The target was a DUF2314 domain-containing protein from Hymenobacter.

Target sequence: MRVLWILLLITSLSSAGGVAQQLPAPPMELVRQVAQASTPLPALPLKEAHRTLGTARRQFQGRRPTGAQLYVVAQGLNEAATPELLVVRVLTWQGPQLTGLIVRVPETHPPAPIELEESAVQDWLLLHSDGREEGNYLGKFWDLEQRLTEQGE

Starting nanobody, numbered sequentially along the chain: QVQLVESGGGLVQAGGSLRLSCAASGLTSRISAMAWFRRAPGKEREFVAAIFRSLESTYYADSVKGRFTISRDHAKNTVSLQMNSLRPEDTAVYYCAAYEWPVVSRKKSFYRKSYWGQGTRVTVSA

This is the structural model for those sequences.
């Protein structure tokens, strides 16, 4: 399933004018998992995400490969003032402040710019142009949970 | 109440320049970002550029980076998009948007409401 998504979006990005590098597909599986998530979030992946967040920041600000995209899972409220988790494509990260674009479902909704404080970040995902992932501790946890459920059928 | 009115669209030859303006009224401390979007015929609305209140940082879609500049004019209470080296593929209706976030919590981020202008048409001829 992940491979099909990457291939479809890679072909749609090949025609972008002025861009020398391919952008990886948005992480739509994580977006769907986050939209379905209950609170409280599982503690183990949250601890690991927080422990490793400095690594994500250094990679984003350092000499990362061109075309790699950083996403964060952040806690906020929607327009109805109810709690929601957001998947945000990170644009800038300076000190404790991040700016980004909210990844929406369905994908036809226009992206929305957002400012975040680092303290709102629950998880991170660095997605490389070749499809490799770093972080994504919530997604990995939910993937494992799904496999264990399927084993106990 | 936040209201946005775009102006500055028109017909221009390829390689030319235009400056779009977004006259904003009712802006409050809750507005954390303003942006330009565009919609080409037969296509979905796409992001062009944003300016964030924090440090007035800016961001551009890759297709316009180096050619377009978003800026804010505090004296005129306007947000502008300077468009240089225009190409026929820049032909679209351009929309100004503003995004409201409450600023009261360092542990939470809010997406409250977006406001949109009516759009201004830009046509770039060969």
């Amino acid at each position: 399933m992940r491979v099909l998504w990457i291939l479809l979006l890679i072909t749609s990005l090949s025609s972008a004018g002025g861009v020398a590098q391919q952008l990886p597909a948005p992480p739509m599986e994580l977006v769907r998992q986050v939209a379905q998530a209950s609170t409280p979030l599982p503690a183990l992946p949250l601890k690991e995400a927080h422990r490793t967040l400095g690594t994500a920041r250094r990679q984003f600000q350092g000499r990362r490969p061109t075309g790699a995209q950083l996403y964060v899972v952040a806690q906020g409220l929607n327009e109805a003032a109810t709690p929601e988790l957001l998947v945000v494509r990170v644009l800038t990260w300076q000190g404790p402040q991040l700016t980004g674009l909210i990844v929406r479902v369905p994908e036809t909704h226009p992206p929305a710019p957002i400012e975040l404080e680092e303290s709102a970040v629950q998880d991170w995902l660095l997605l490389h142009s070749d499809g490799r992932e770093e972080g994504n501790y919530l997604g990995k946890f939910w993937d494992l949970e799904q496999r264990l459920t399927e084993q106990g059928e | 109440q936040v209201q946005l009115v775009e102006s500055g669209g028109g017909l221009v030859q390829a390689g030319g320049s235009l400056r779009l303006s977004c006259a904003a009224s009712g802006l409050t401390s809750r507005i954390s970002a303003m942006a330009w979007f565009r919609r080409a015929p037969g296509k979905e609305r796409e992001f062009v550029a944003a300016i964030f209140r924090s440090l007035e940082s800016t961001y551009y879609a890759d297709s316009v980076k180096g050619r377009f500049t978003i800026s804010r004019d505090h004296a005129k209470n306007t947000v502008s998009l300077q468009m240089n080296s225009l190409r026929p593929e820049d032909t679209a209706v351009y929309y100004c948007a503003a995004y409201e976030w409450p600023v009261v919590s360092r542990k939470k981020s809010f997406y409250r409401k977006s406001y949109w202008g009516q759009g201004t048409r830009v046509t770039v001829s060969a």

All structures and all gains or losses in binding were computed, and none was checked by experiment.

The first candidate was F52I/Y99D. In the binder, CDR2's F52 lay against target L91, T99 and P113 through E115, and CDR3's Y99 also met target P113. Predicted binding was much weaker, with no reliable placement of the nanobody. Losing both rings around a largely nonpolar patch, while adding a charge, was a plausible cause.

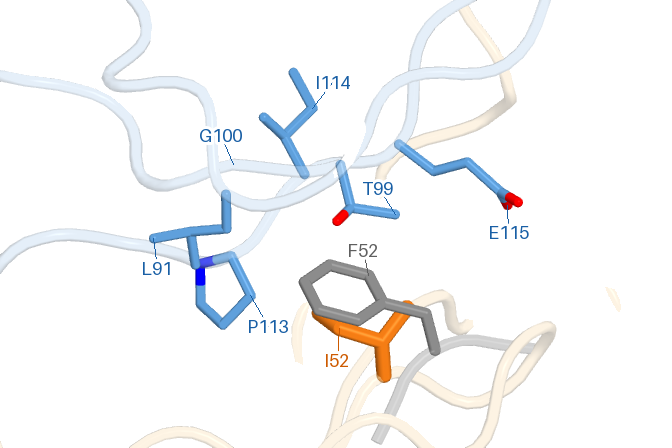
F52I near target L91, T99 and P113, with the old side chain gray, the new one orange and target residues blue. The close-ups each come from a single predicted structure, whose polar contacts are dashed; only those that persist from model to model count as bonds in the text.

Again from the starting design, S32E/R112N changed residues that only grazed target E115 and E79, respectively. The calculation strongly disfavored it and gave no trustworthy complex. Repulsion between the new glutamate and target E115 may have contributed.

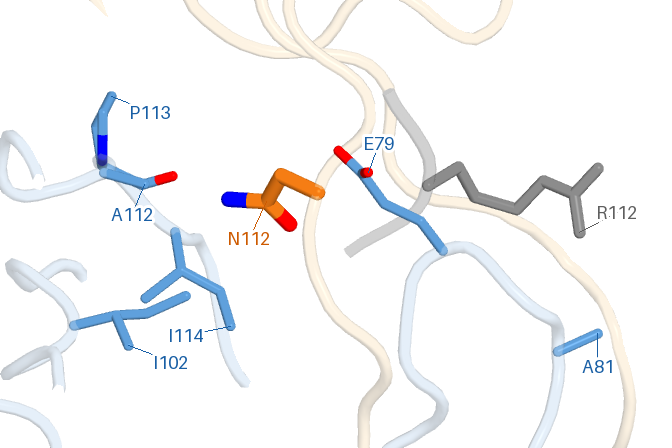
R112N overlaid on the earlier pose, near target E79, I102 and I114.

Y99M/W101F altered the tyrosine on target P113 and a CDR3 tryptophan resting on target I102 and I114. This was a far poorer predicted binder. Its binding mode was uncertain, so no new contacts could explain the loss.

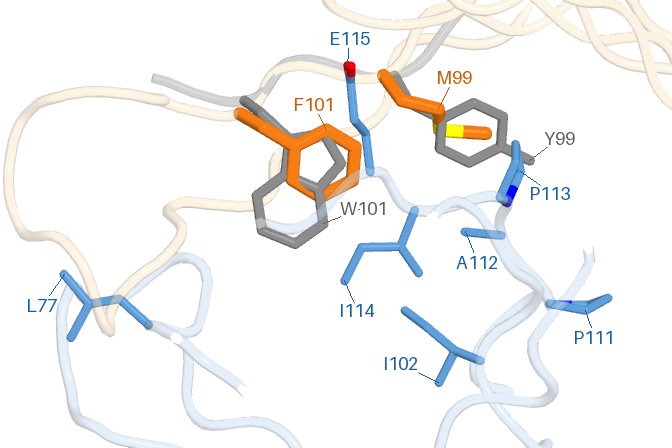
Y99M and W101F beside target I102, P113 and I114.

Y99F/P102S removed the hydroxyl from that same tyrosine and replaced a CDR3 proline that had no lasting target contact. Predicted affinity was higher, and this became the current lead. The nanobody shifted, with F99 against target A112 and P113, while S102 still made no stable contact. Binder A50 reached target P113, R112 formed a backbone hydrogen bond with target L77, and K113 replaced Y111 against target E79. A less polar ring or a freer loop could have allowed the new fit.

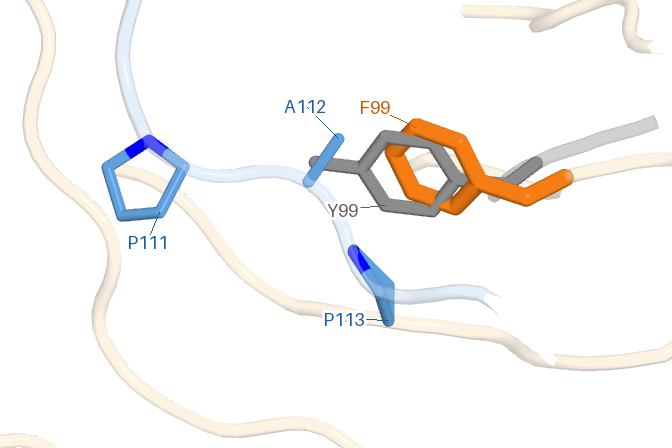
Y99F next to target P111, A112 and P113.

On that background came Y59W/S109M. CDR2's Y59 hydrogen-bonded to target R89 and touched target L91 and L101, whereas CDR3's S109 only brushed target Q75 and G76. The pair was disfavored by the calculation. M109 lay along target Q75 through L77, but W59 kept only target L91, and binder S54 lost its hydrogen bond to target E115. The lost CDR2 interactions probably outweighed the added packing.

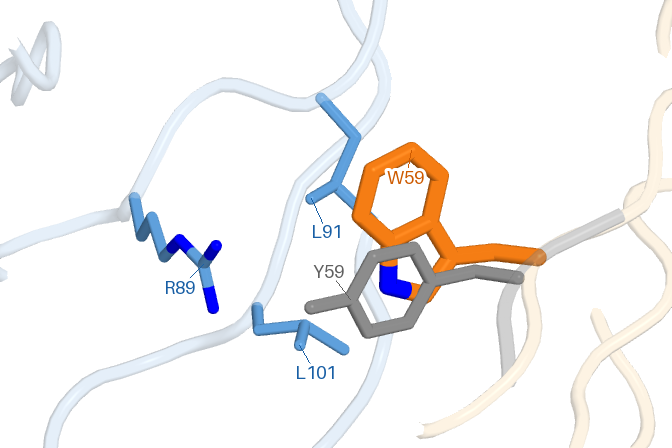
Y59W among target R89, L91 and L101.

S32E/K108W changed the CDR1 serine, now resting on target E115, and a CDR3 lysine touching target S119. Predicted affinity was far lower than the current lead's, and no dependable pose emerged. Glutamate was again a suspect, although the bulky tryptophan could also have been responsible.

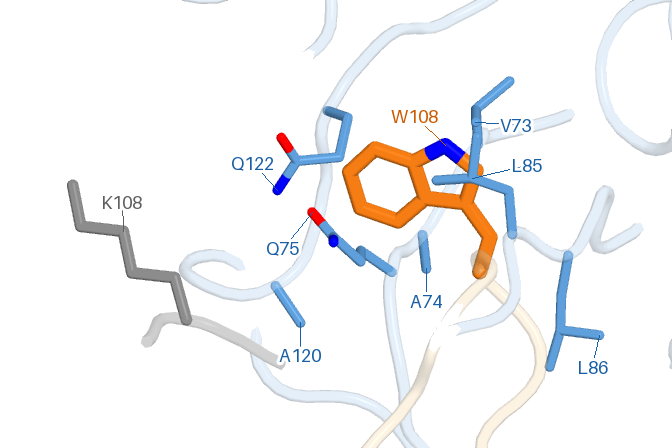
K108W superimposed on the earlier pose, near target Q75, A120 and Q122.

In F52P/R112K, the original phenylalanine covered target L91, T99 and P113. The arginine paired its backbone with target L77 and formed a salt bridge to target E84, close to the target's positive R104. Predicted binding was much weaker, leaving the complex poorly defined. Proline removes both the ring and a backbone NH, making it the likelier culprit, though it was not tested alone.

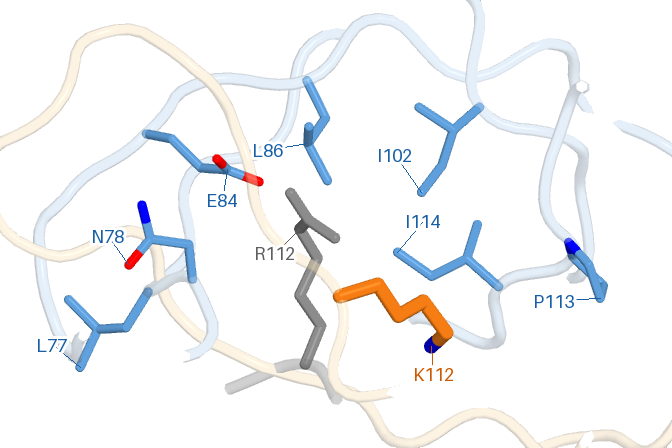
R112K placed on the earlier pose, beside target L77, E84 and L86.

F110W/Y111F changed neighbors in CDR3. F110 nestled among target A74, Q75, G76, L86, I114, L116 and A120, with backbone hydrogen bonds to target Q75 and L77. Y111 skimmed target L77 through E79. The candidate was a poorer predicted binder. F111 touched target E79, but W110 lost the bond to target Q75 and part of the packing, and binder R112 lost its bond to target L77. Tryptophan may have been too large to preserve the backbone pairing.

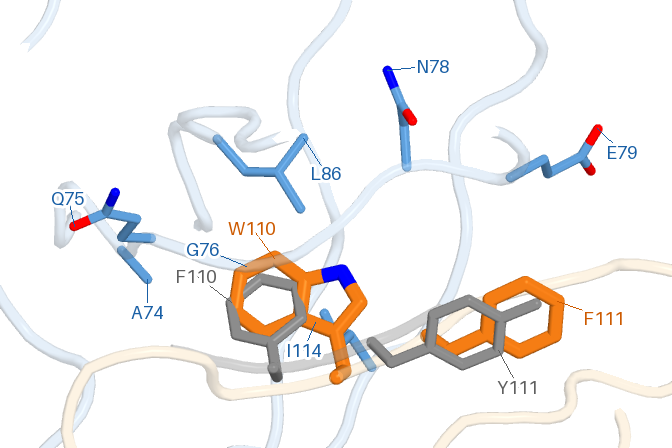
F110W and Y111F with target Q75, E79, L86 and I114.

F110I/Y111K replaced the same well-packed phenylalanine and lightly engaged tyrosine. Predicted affinity was about unchanged, so the current lead stayed. I110 kept both backbone bonds and touched target I114, while K111 leaned on target L77. Binder R112 gained contact with target L86 and I114, perhaps offsetting the missing ring.

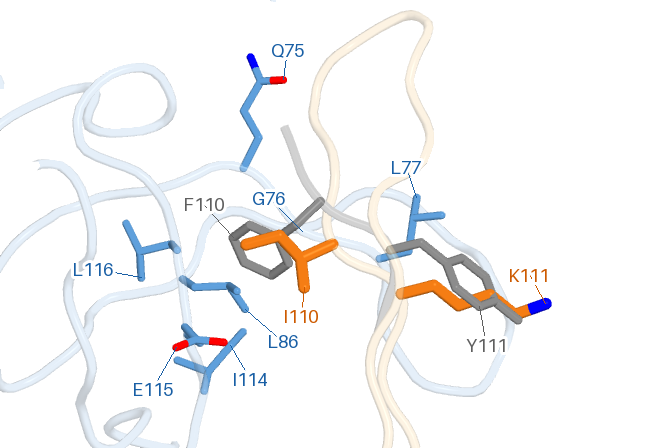
F110I and Y111K near target Q75, L77 and I114.

W101N/Y111K combined that tyrosine substitution with a change to W101, which contacted target I102, I114 and E115 and hydrogen-bonded to the backbone of target P113. The calculation favored it, and both substitutions were carried forward. N101 bonded to the backbone of target E115, and K111 again lay on target L77. Since Y111K had also appeared in a neutral pair, the asparagine's new bond was a reasonable but unproven explanation.

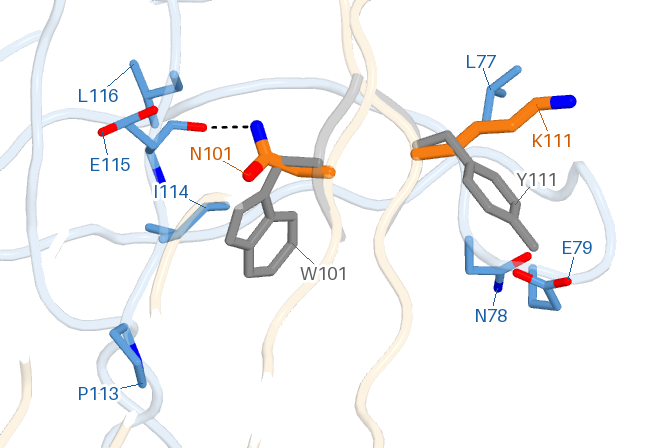
W101N and Y111K alongside target L77, P113 and E115.

S32D/R53K involved the serine against target E115 and a CDR2 arginine that scarcely reached it. Predicted binding was essentially the same, and neither substitution was kept. Both new residues hydrogen-bonded with target E115, but placing aspartate near that negative charge may have cancelled the benefit.

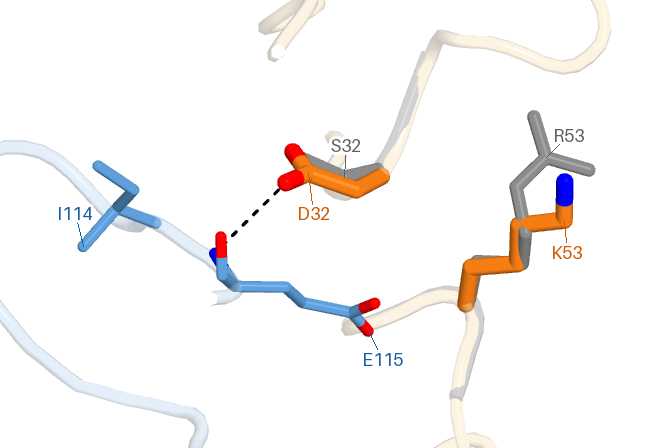
S32D and R53K by target I114 and E115.

K108S/F110H changed the lysine on target S119 and the phenylalanine among target L86, I114, L116 and A120. The calculation heavily disfavored it, and the nanobody could not be placed with confidence. Histidine was probably too polar for that hydrophobic patch, though losing the lysine may also have mattered.

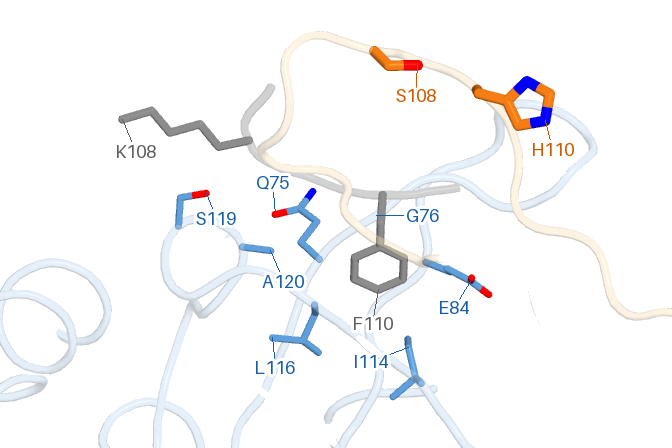
K108S and F110H mapped onto the earlier pose, near target I114, L116 and S119.

F110I/R112L replaced that phenylalanine along with R112, which now touched target I102 and still bridged to target E84 near target R104. Predicted binding was much stronger, making this the current lead. I110 contacted target I114, L116 and A120, with backbone bonds to target Q75 and L77. L112 sat against target L86 and I102 and also paired with the backbone of target L77. Leucine likely suited this nonpolar surface while avoiding repulsion from target R104, although the two substitutions may have worked together.

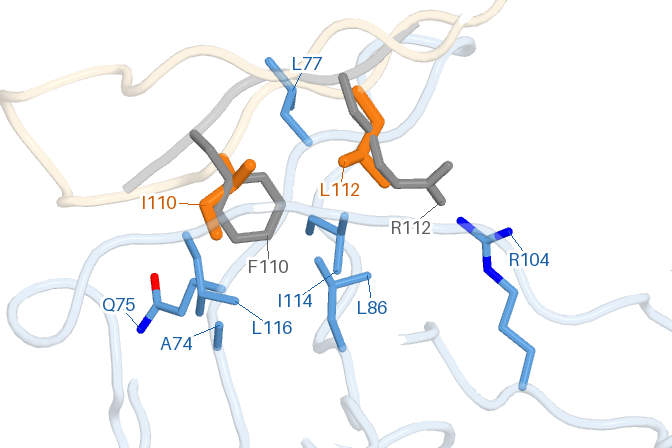
F110I and R112L among target L77, L86, R104 and I114.

S57Q/F99W enlarged a CDR2 serine at the fringe of target T92 and T99, and the ring on target A112 and P113. The result was a much poorer predicted binder. Q57 reached target T92 and W99 kept the ring's partners, but binder A50 lost target P113 and L112 traded target I102 for I114. Crowding by tryptophan was possible, yet these modest changes did not explain so large a drop.

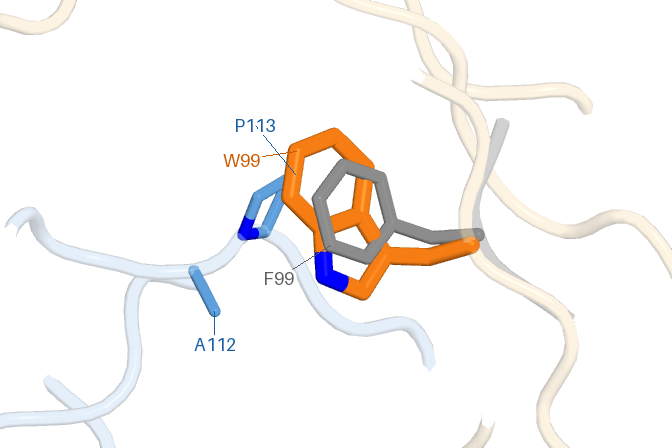
F99W against target A112 and P113.

S109L/L112R changed a serine that lightly touched target Q75 and the leucine on target L86 and I102. Predicted affinity was lower. L109 met target Q75 and L77, while R112 kept leucine's contacts and regained the salt bridge to target E84. Renewed repulsion from target R104 could have been the cost, but a larger residue at binder position 109 had also featured in an earlier loss.

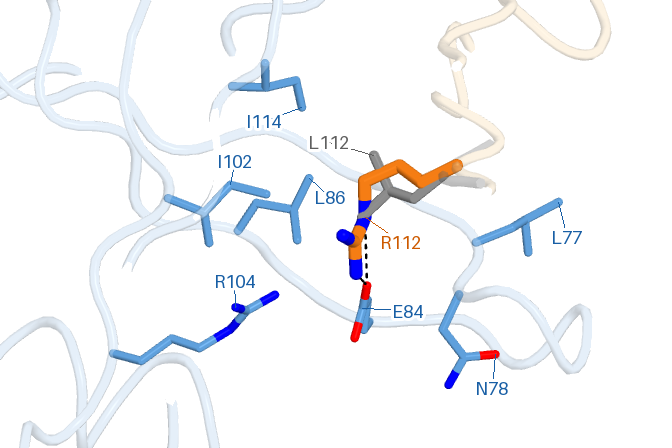
L112R with target E84, L86, I102 and R104.

The best design overall carried Y99F/W101N/P102S/F110I/Y111K/R112L and was a far better predicted binder than the start, with a confidently modelled interface.

Final sequence: QVQLVESGGGLVQAGGSLRLSCAASGLTSRISAMAWFRRAPGKEREFVAAIFRSLESTYYADSVKGRFTISRDHAKNTVSLQMNSLRPEDTAVYYCAAFENSVVSRKKSIKLKSYWGQGTRVTVSA

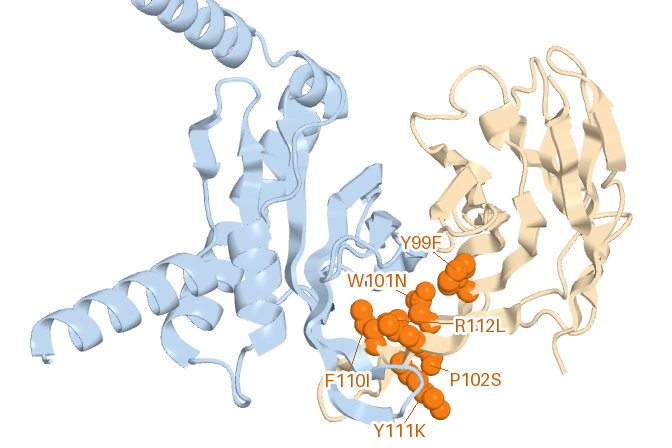
The whole final complex, with the target pale blue, the binder pale orange and the substituted side chains as orange spheres.

Taken together, the predictions favored aliphatic side chains at binder positions 110 and 112, covering target L86, I102, I114 and L116 while their backbones paired with target Q75 and L77. Around target P113, they favored phenylalanines at binder positions 52 and 99, beside the small A33 and A50. Polar anchors came from binder Y59 to target R89, and from binder R53, S54 and N101 to target E115. Framework F37 and F47, never varied, covered target P110 and P111.

The calculation disfavored candidates with tryptophan at binder position 59, 99 or 110, glutamate at 32, histidine at 110, larger residues at 109, replacement of K108, or no aromatic ring at 52 or 99. Because every candidate changed two residues, each of these single-position preferences remained an inference.